# Mutating a minibinder against a BolA family regulator

The target is a BolA family transcriptional regulator from unclassified Rickettsiales.

Target sequence: MKIKIYHKLKSFFDPSILEVENESELHKGHSQSPNSGNSHFFVKIKSQKLSNVSKVNGQRMIYDVLSEEMSNEIHALRIKILY

Starting binder sequence: NDDDVELNVEAILEDDEDDSPMVKEVKKIVKSAVIEVAEELEDKKLKRKLRRHQKEIIEVALDIAKKLRKRIKDPKRLKRKAKSILINLAENAN

Folding the sequences together gives this model.
């Protein structure tokens, strides 16, 4: 799943910085244990396409690119946009 | 009381007569998600960011939830996604 997220974001945003991390292990010992697995991801991204929009709309664009994965395989997605 | 969080989700997600039954359902789900996040969120900085940027955050969350509704039919599952999205939008709000 991580590689699919990386590929889709790289293709759409052509970013100068793109990091995709699987954070599911960080939540393994919490109240979310029954929901655990490869479902929690963190994205750090810097792209010229994101610098011309508000931070909230930038996140909207990221969710739109990943809308299929958000409906199926991604339980939680954390986003950090770099400028 | 709930009004001291300065949320005006009812006005932001006011029903439109042209709204489809699906859109009305999603609006109800997002309204519930906003109220729950505002009360349940532990990070006081995030609670303030949600309040300060609420119009943009809620409108964007609605847009995303409408798209997810096409594949997520369970209203509880959709609300859980909406809550996660609201938190993430607040974290990245100015």
């Amino acid at each position: 799943m991580k590689i699919k997220i990386y590929h889709k974001l790289k293709s759409f945003f052509d970013p100068s910085i793109l990091e995709v991390e699987n954070e599911s292990e960080l939540h393994k010992g919490h109240s979310q244990s029954p929901n655990s697995g490869n479902s929690h991801f963190f994205v750090k991204i810097k792209s010229q396409k994101l610098s011309n929009v508000s931070k909230v709309n930038g996140q909207r664009m990221i969710y739109d690119v990943l809308s299929e994965e958000m409906s199926n395989e991604i339980h939680a997605l954390r986003i950090k946009i770099l400028y | 009381n709930d009004d001291d969080v300065e949320l005006n989700v009812e006005a932001i997600l006011e029903d439109d007569e042209d709204d489809s039954p699906m859109v009305k359902e999603v609006k109800k789900i997002v309204k519930s998600a906003v109220i729950e996040v505002a009360e349940e969120l532990e990070d006081k900085k995030l609670k303030r960011k949600l309040r300060r940027h609420q119009k943009e955050i809620i409108e964007v969350a609605l847009d995303i939830a409408k798209k997810l509704r096409k594949r997520i039919k369970d209203p509880k599952r959709l609300k859980r996604k909406a809550k996660s999205i609201l938190i993430n939008l607040a974290e990245n709000a100015n």

All structures and binding effects described here are computed predictions, not measurements.

## 1. D63L and L68A

If D63L and L68A go ahead together, the starting design is predicted to remain the better binder. In that design, Asp63 on helix 3 forms a salt bridge with target Arg60, while binder Leu68 rests against target Met70 and Ser71. Leucine cannot supply the negative charge, and alanine offers much less hydrophobic surface. The candidate cannot be placed reliably on the target, and either mutation, or both, could be responsible. Neither is kept.

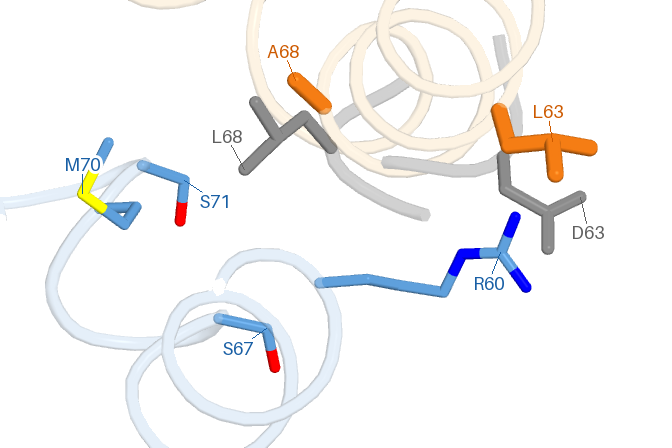
D63L and L68A with target Arg60, Ser67, Met70 and Ser71; old side chains are gray, new ones orange and target residues blue. In every panel, a dashed line is a polar contact in that particular model; a bond that most other predictions lack is treated as absent in the text.

## 2. I57L and S84P

Following I57L and S84P, the complex is predicted to be more stable. On binder helix 3, Ile57 only grazes target Val56, whereas leucine packs against it. On helix 4, Ser84 brushes target Ala76 and Leu77, whereas proline settles onto Ala76. Binder Ile85 also gains contact with target Met70, although binder Asn88 loses a hydrogen bond to the backbone of target Leu77.

Proline often disrupts helices, but here the added nonpolar packing may outweigh that cost. Both mutations are carried forward, and neither can be credited alone.

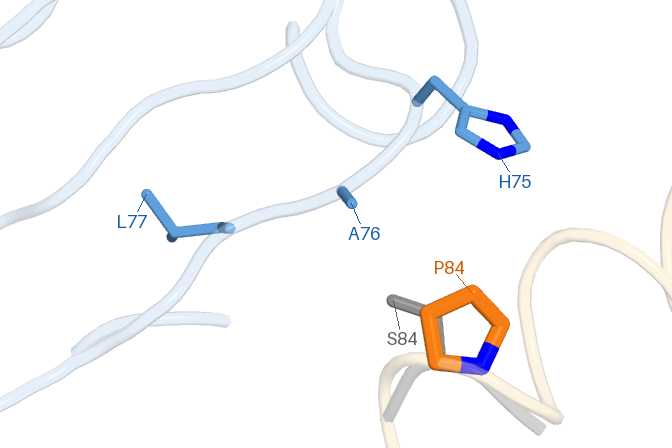
S84P with target His75, Ala76 and Leu77.

## 3. N92Y

Relative to the best design so far, N92Y is expected to be detrimental to binding. Asn92, on binder helix 4, hydrogen bonds to target Gln59 and the backbone of target Ile79. Tyrosine lies against both residues and reaches target Lys80, but the hydrogen bonds disappear. Broader contact apparently does not repay the loss of a well-placed amide, so Asn92 stays.

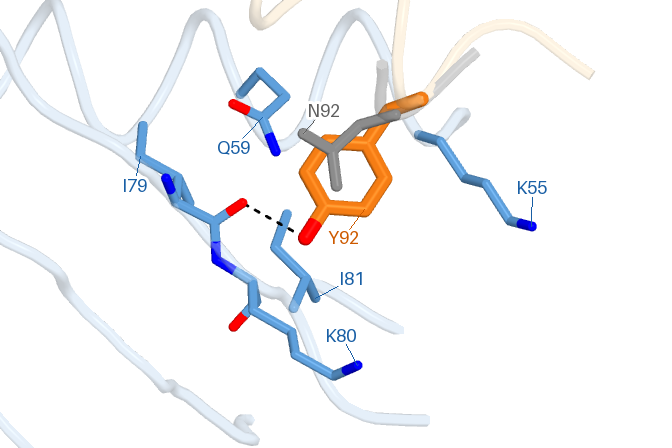
N92Y with target Lys55, Gln59, Ile79, Lys80 and Ile81.

## 4. D3E

The D3E candidate's predicted affinity is about the same as that of the best design so far. The mutation lengthens an acidic side chain in a loop near the binder's N-terminus, and neither version holds a contact with the target. It is not kept.

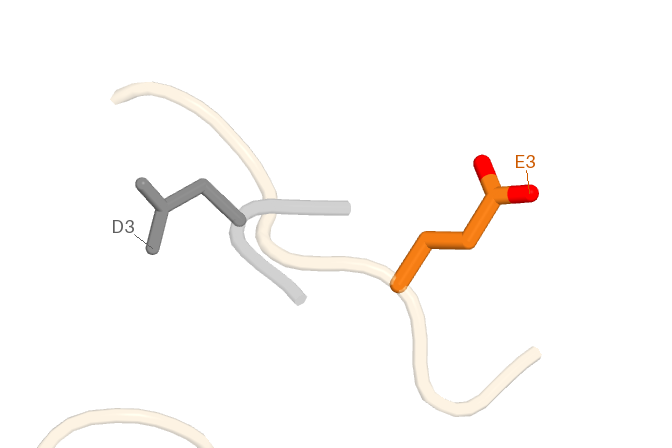
D3E, with the old binder laid onto the new pose and no target residue close enough to draw.

## 5. V60T

With V60T, predicted binding improves. On binder helix 3, valine and threonine both sit against target Val56 and Arg60. Threonine preserves the branched shape and replaces a methyl with a hydroxyl, which may suit a site that is partly nonpolar and partly charged.

Elsewhere, binder Leu68 picks up target Ser67 and binder Asn94 gains a hydrogen bond to target Lys55, while binder Leu57 loses its packing against target Val56. These shifts may also contribute. Thr60 is carried forward.

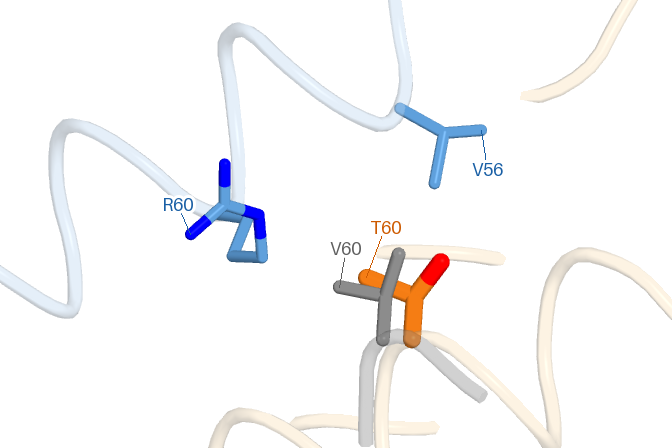
V60T with target Val56 and Arg60.

## 6. I58F

If I58F is made, the best design so far is expected to remain the stronger binder. Neither side chain at this helix 3 position engages the target steadily, and binder Leu57 even regains target Val56, so the contacts do not explain the decline. The bulky ring might disturb the binder's own packing. Ile58 stays.

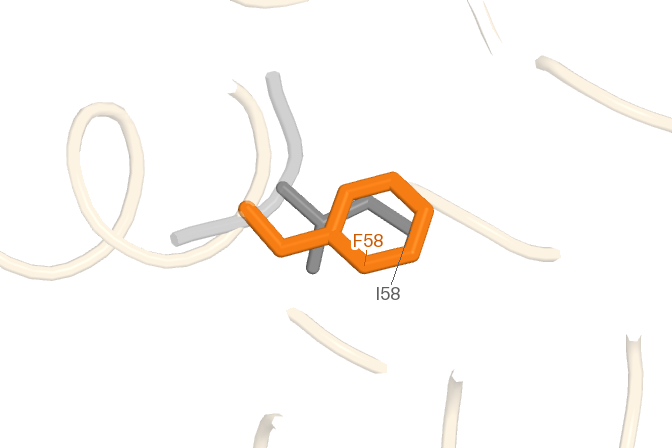
I58F, with no target residue near enough to show.

## 7. I35L

Following I35L, the modelled complex is about equally stable. The mutation exchanges hydrophobic isomers on binder helix 2, and neither makes lasting contact with the target. Ile35 is retained.

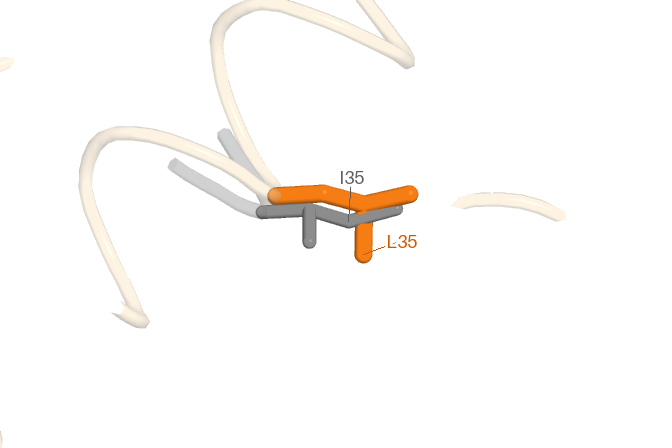
I35L, with no target residue within drawing range.

## 8. I64M

I64M is predicted to be highly detrimental to binding, relative to the best design so far. Ile64, on binder helix 3, packs against target Arg60 and Tyr63. Methionine touches the same residues, though binder Leu68 loses target Ser67.

That small difference hardly explains so large a drop. Perhaps the compact, branched isoleucine fills this site in a way that the longer, more flexible methionine cannot: having the same neighbours does not ensure the same fit. The mutation is dropped.

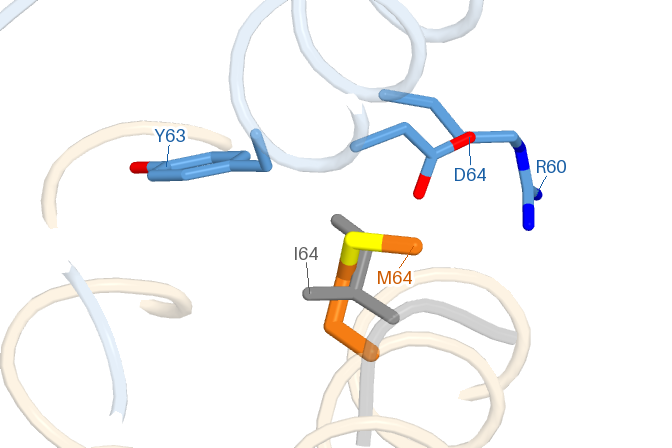
I64M with target Arg60, Tyr63 and Asp64.

## 9. E59R

The E59R candidate's computed affinity is higher than that of the best design so far. Neither glutamate nor arginine at this helix 3 position has a steady partner on the target, so contacts offer no explanation. Reversing the charge could alter interactions within the binder or longer-range electrostatics. Arg59 is carried forward.

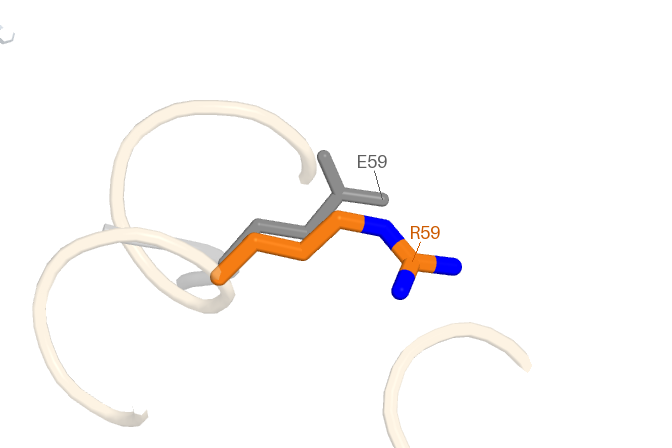
E59R, with no target residue close enough to draw.

## 10. I35L

When I35L is tried on the binder that now carries Arg59, predicted binding holds roughly level. This helix 2 position still lies outside the interface with either side chain, and the mutation is not adopted.

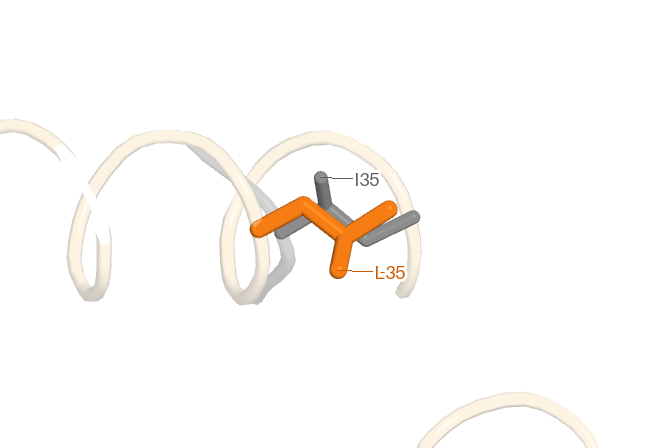
I35L, with no target residue near enough to show.

## 11. H53N

If H53N goes ahead, the best design so far is predicted to be outperformed. A smaller amide replaces the imidazole ring on binder helix 3, but neither group contacts the target consistently. The contacts leave the gain unexplained, although an effect on the binder's own conformation is possible. Asn53 is carried forward.

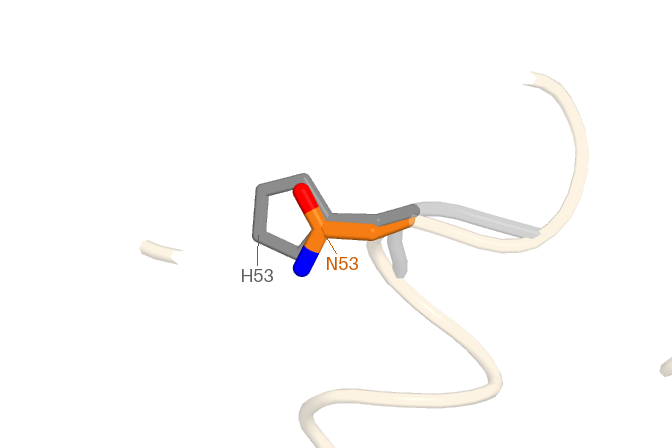
H53N, with no target residue within drawing range.

## 12. I35L

Following I35L in the binder that includes Asn53, the predicted stability of the complex is essentially unchanged. Again, neither isomer on helix 2 engages the target, which suggests that the two are interchangeable here. Ile35 stays.

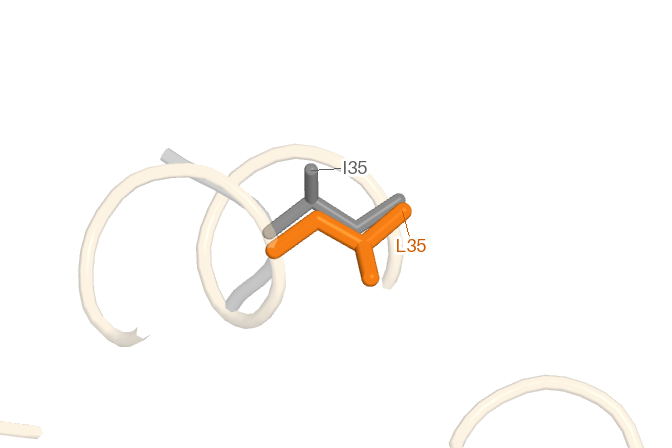
I35L, with no target residue close enough to draw.

## 13. P84Y and I85W

Together, P84Y and I85W are expected to be severely detrimental relative to the best design so far. On binder helix 4, Pro84 rests on target Ala76, and binder Ile85 lies against target Tyr63 and Met70. With large aromatic rings at both positions, no dependable binding arrangement emerges. Crowding is a plausible cause, but the two mutations' effects cannot be separated. Both are discarded.

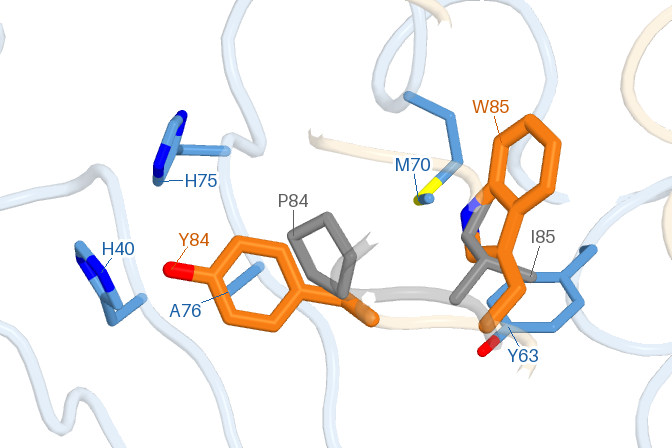
P84Y and I85W with target His40, Tyr63, Met70, His75 and Ala76.

## 14. V9P

The V9P candidate's modelled affinity is much the same as that of the best design so far. Position 9, on binder helix 1, has no persistent target contact before or after. A salt bridge appears between binder Glu91 and target Arg78, a reminder that an added contact need not bring a net gain. Val9 stays.

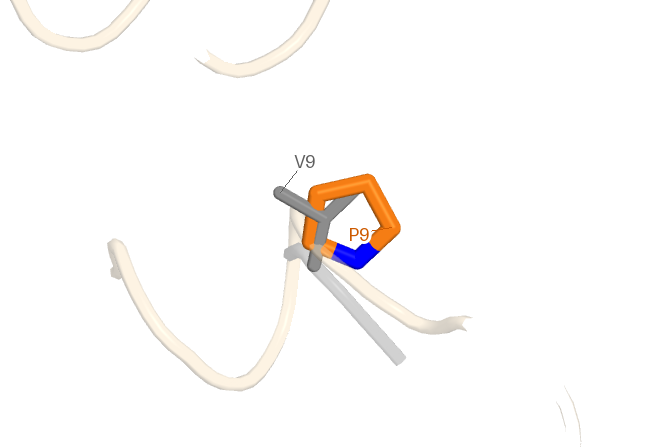
V9P, with no target residue near enough to show.

## 15. I85K

With I85K, predicted binding worsens sharply. Ile85 on binder helix 4 covers target Tyr63 and Met70, whereas the lysine candidate finds no reliable position on the target. Burying a charge against these aromatic and hydrophobic side chains would probably cost hydration with little in return. This single mutation points directly to the importance of Ile85, which is retained.

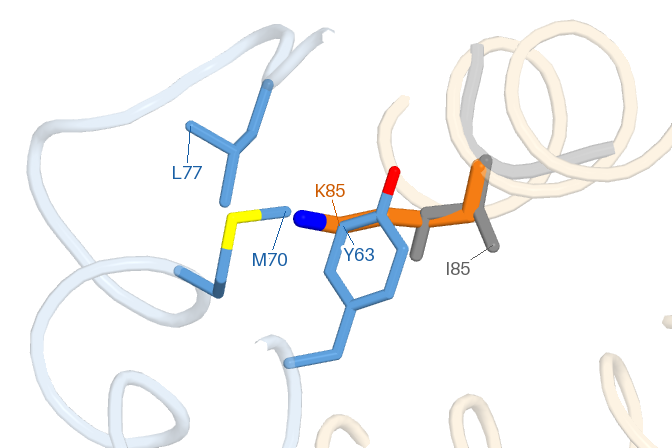
I85K, laid onto the earlier design's pose, with target Tyr63, Met70 and Leu77.

## 16. A65L

If A65L is made, the candidate is expected to roughly match the best design so far. Although its helix 3 neighbour Ile64 is in the interface, position 65 holds no target contact as alanine or leucine. Binder Lys67 gains packing against target Ser67 without evident benefit. The mutation is not kept.

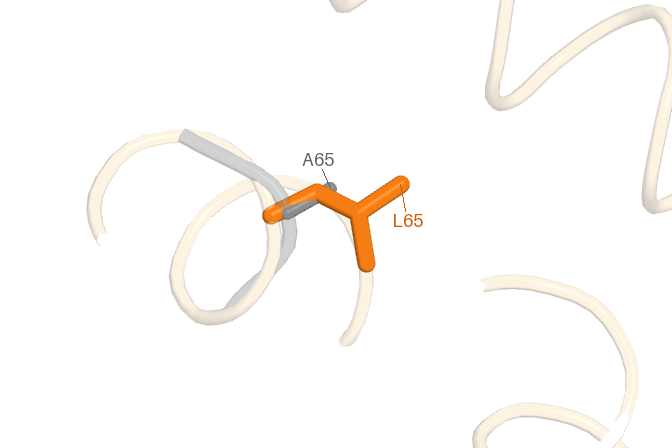
A65L, with no target residue within drawing range.

## 17. N88W

Following N88W, the complex is predicted to be far less stable. Asn88, on binder helix 4, hydrogen bonds to the target's Gln59, Tyr63 and Ile79 backbone while leaning on its Arg78. Tryptophan keeps only the Arg78 contact.

Binder Leu68 and Pro84 also lose their packing against target Ser67 and Ala76, respectively. Binder Leu57 regains target Val56 and binder Asn92 hydrogen bonds to target Gln59, but these gains do not compensate. The large indole probably both breaks a polar network and displaces the surrounding interface. Asn88 stays.

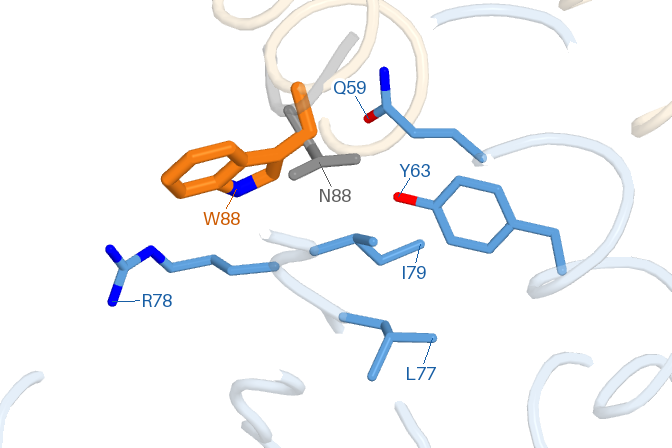
N88W with target Gln59, Tyr63, Leu77, Arg78 and Ile79.

## 18. E14A

Relative to the best design so far, E14A is predicted to be about neutral for binding. This binder loop position has no steady target partner in either form. Elsewhere, binder Lys67 loses its salt bridge with target Asp64 and gains packing against target Ser67, so that bridge may be dispensable or its loss offset. The mutation is not kept.

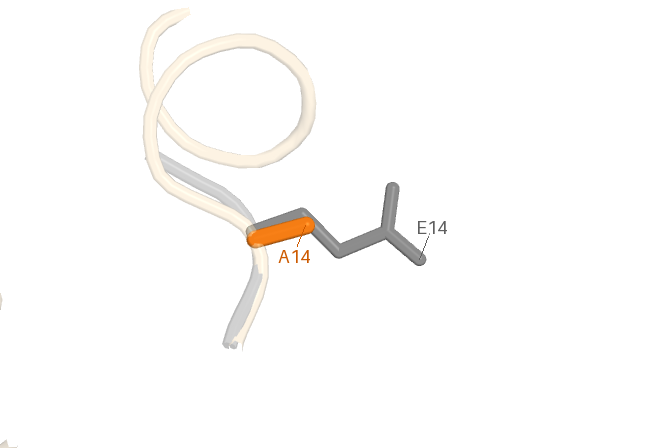
E14A, with no target residue close enough to draw.

## The final design and what the target favors

The best design overall is candidate 11, which carries H53N, I57L, E59R, V60T and S84P. It is predicted to bind far better than the starting design, and its interface is modelled with confidence.

Final sequence: NDDDVELNVEAILEDDEDDSPMVKEVKKIVKSAVIEVAEELEDKKLKRKLRRNQKELIRTALDIAKKLRKRIKDPKRLKRKAKPILINLAENAN

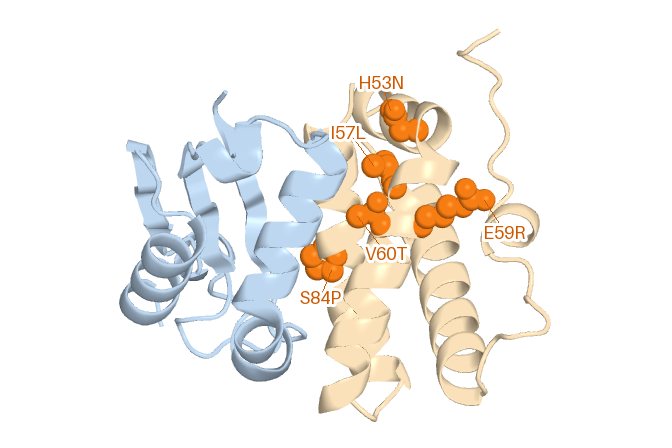
The whole final complex, with the target pale blue, the binder pale orange and side chains that differ from the start as orange spheres.

The predictions favor an interface carried by binder helices 3 and 4, with closely fitted aliphatic side chains at its centre. Binder Ile64 meets target Arg60 and Tyr63, binder Ile85 covers target Tyr63 and Met70, and binder Leu68 spans target Ser67, Met70 and Ser71. Beside them, compact residues appear suitable: binder Thr60 against target Val56 and Arg60, and binder Pro84 against target Ala76. The evidence for Leu68 and Pro84 comes only from paired mutations.

Where target Gln59 lies beside the strand bearing Ile79, the predictions favor small hydrogen-bonding amides, supplied by binder Asn88 and Asn92. Binder Arg77 and Lys81 add hydrogen bonds to the target backbone around Met70 to Ile74, though no candidate tests them. Away from the interface, binder Asn53 and Arg59 are favored for reasons the contacts do not reveal.

The predictions argue against lysine at binder position 85, methionine at 64, phenylalanine at 58 and large aromatics at 88 or 92. They also disfavor aromatic rings at 84 and 85 together, and the joint loss of binder Asp63 and Leu68. Overall, they favor close fit and preserved hydrogen bonds over added bulk.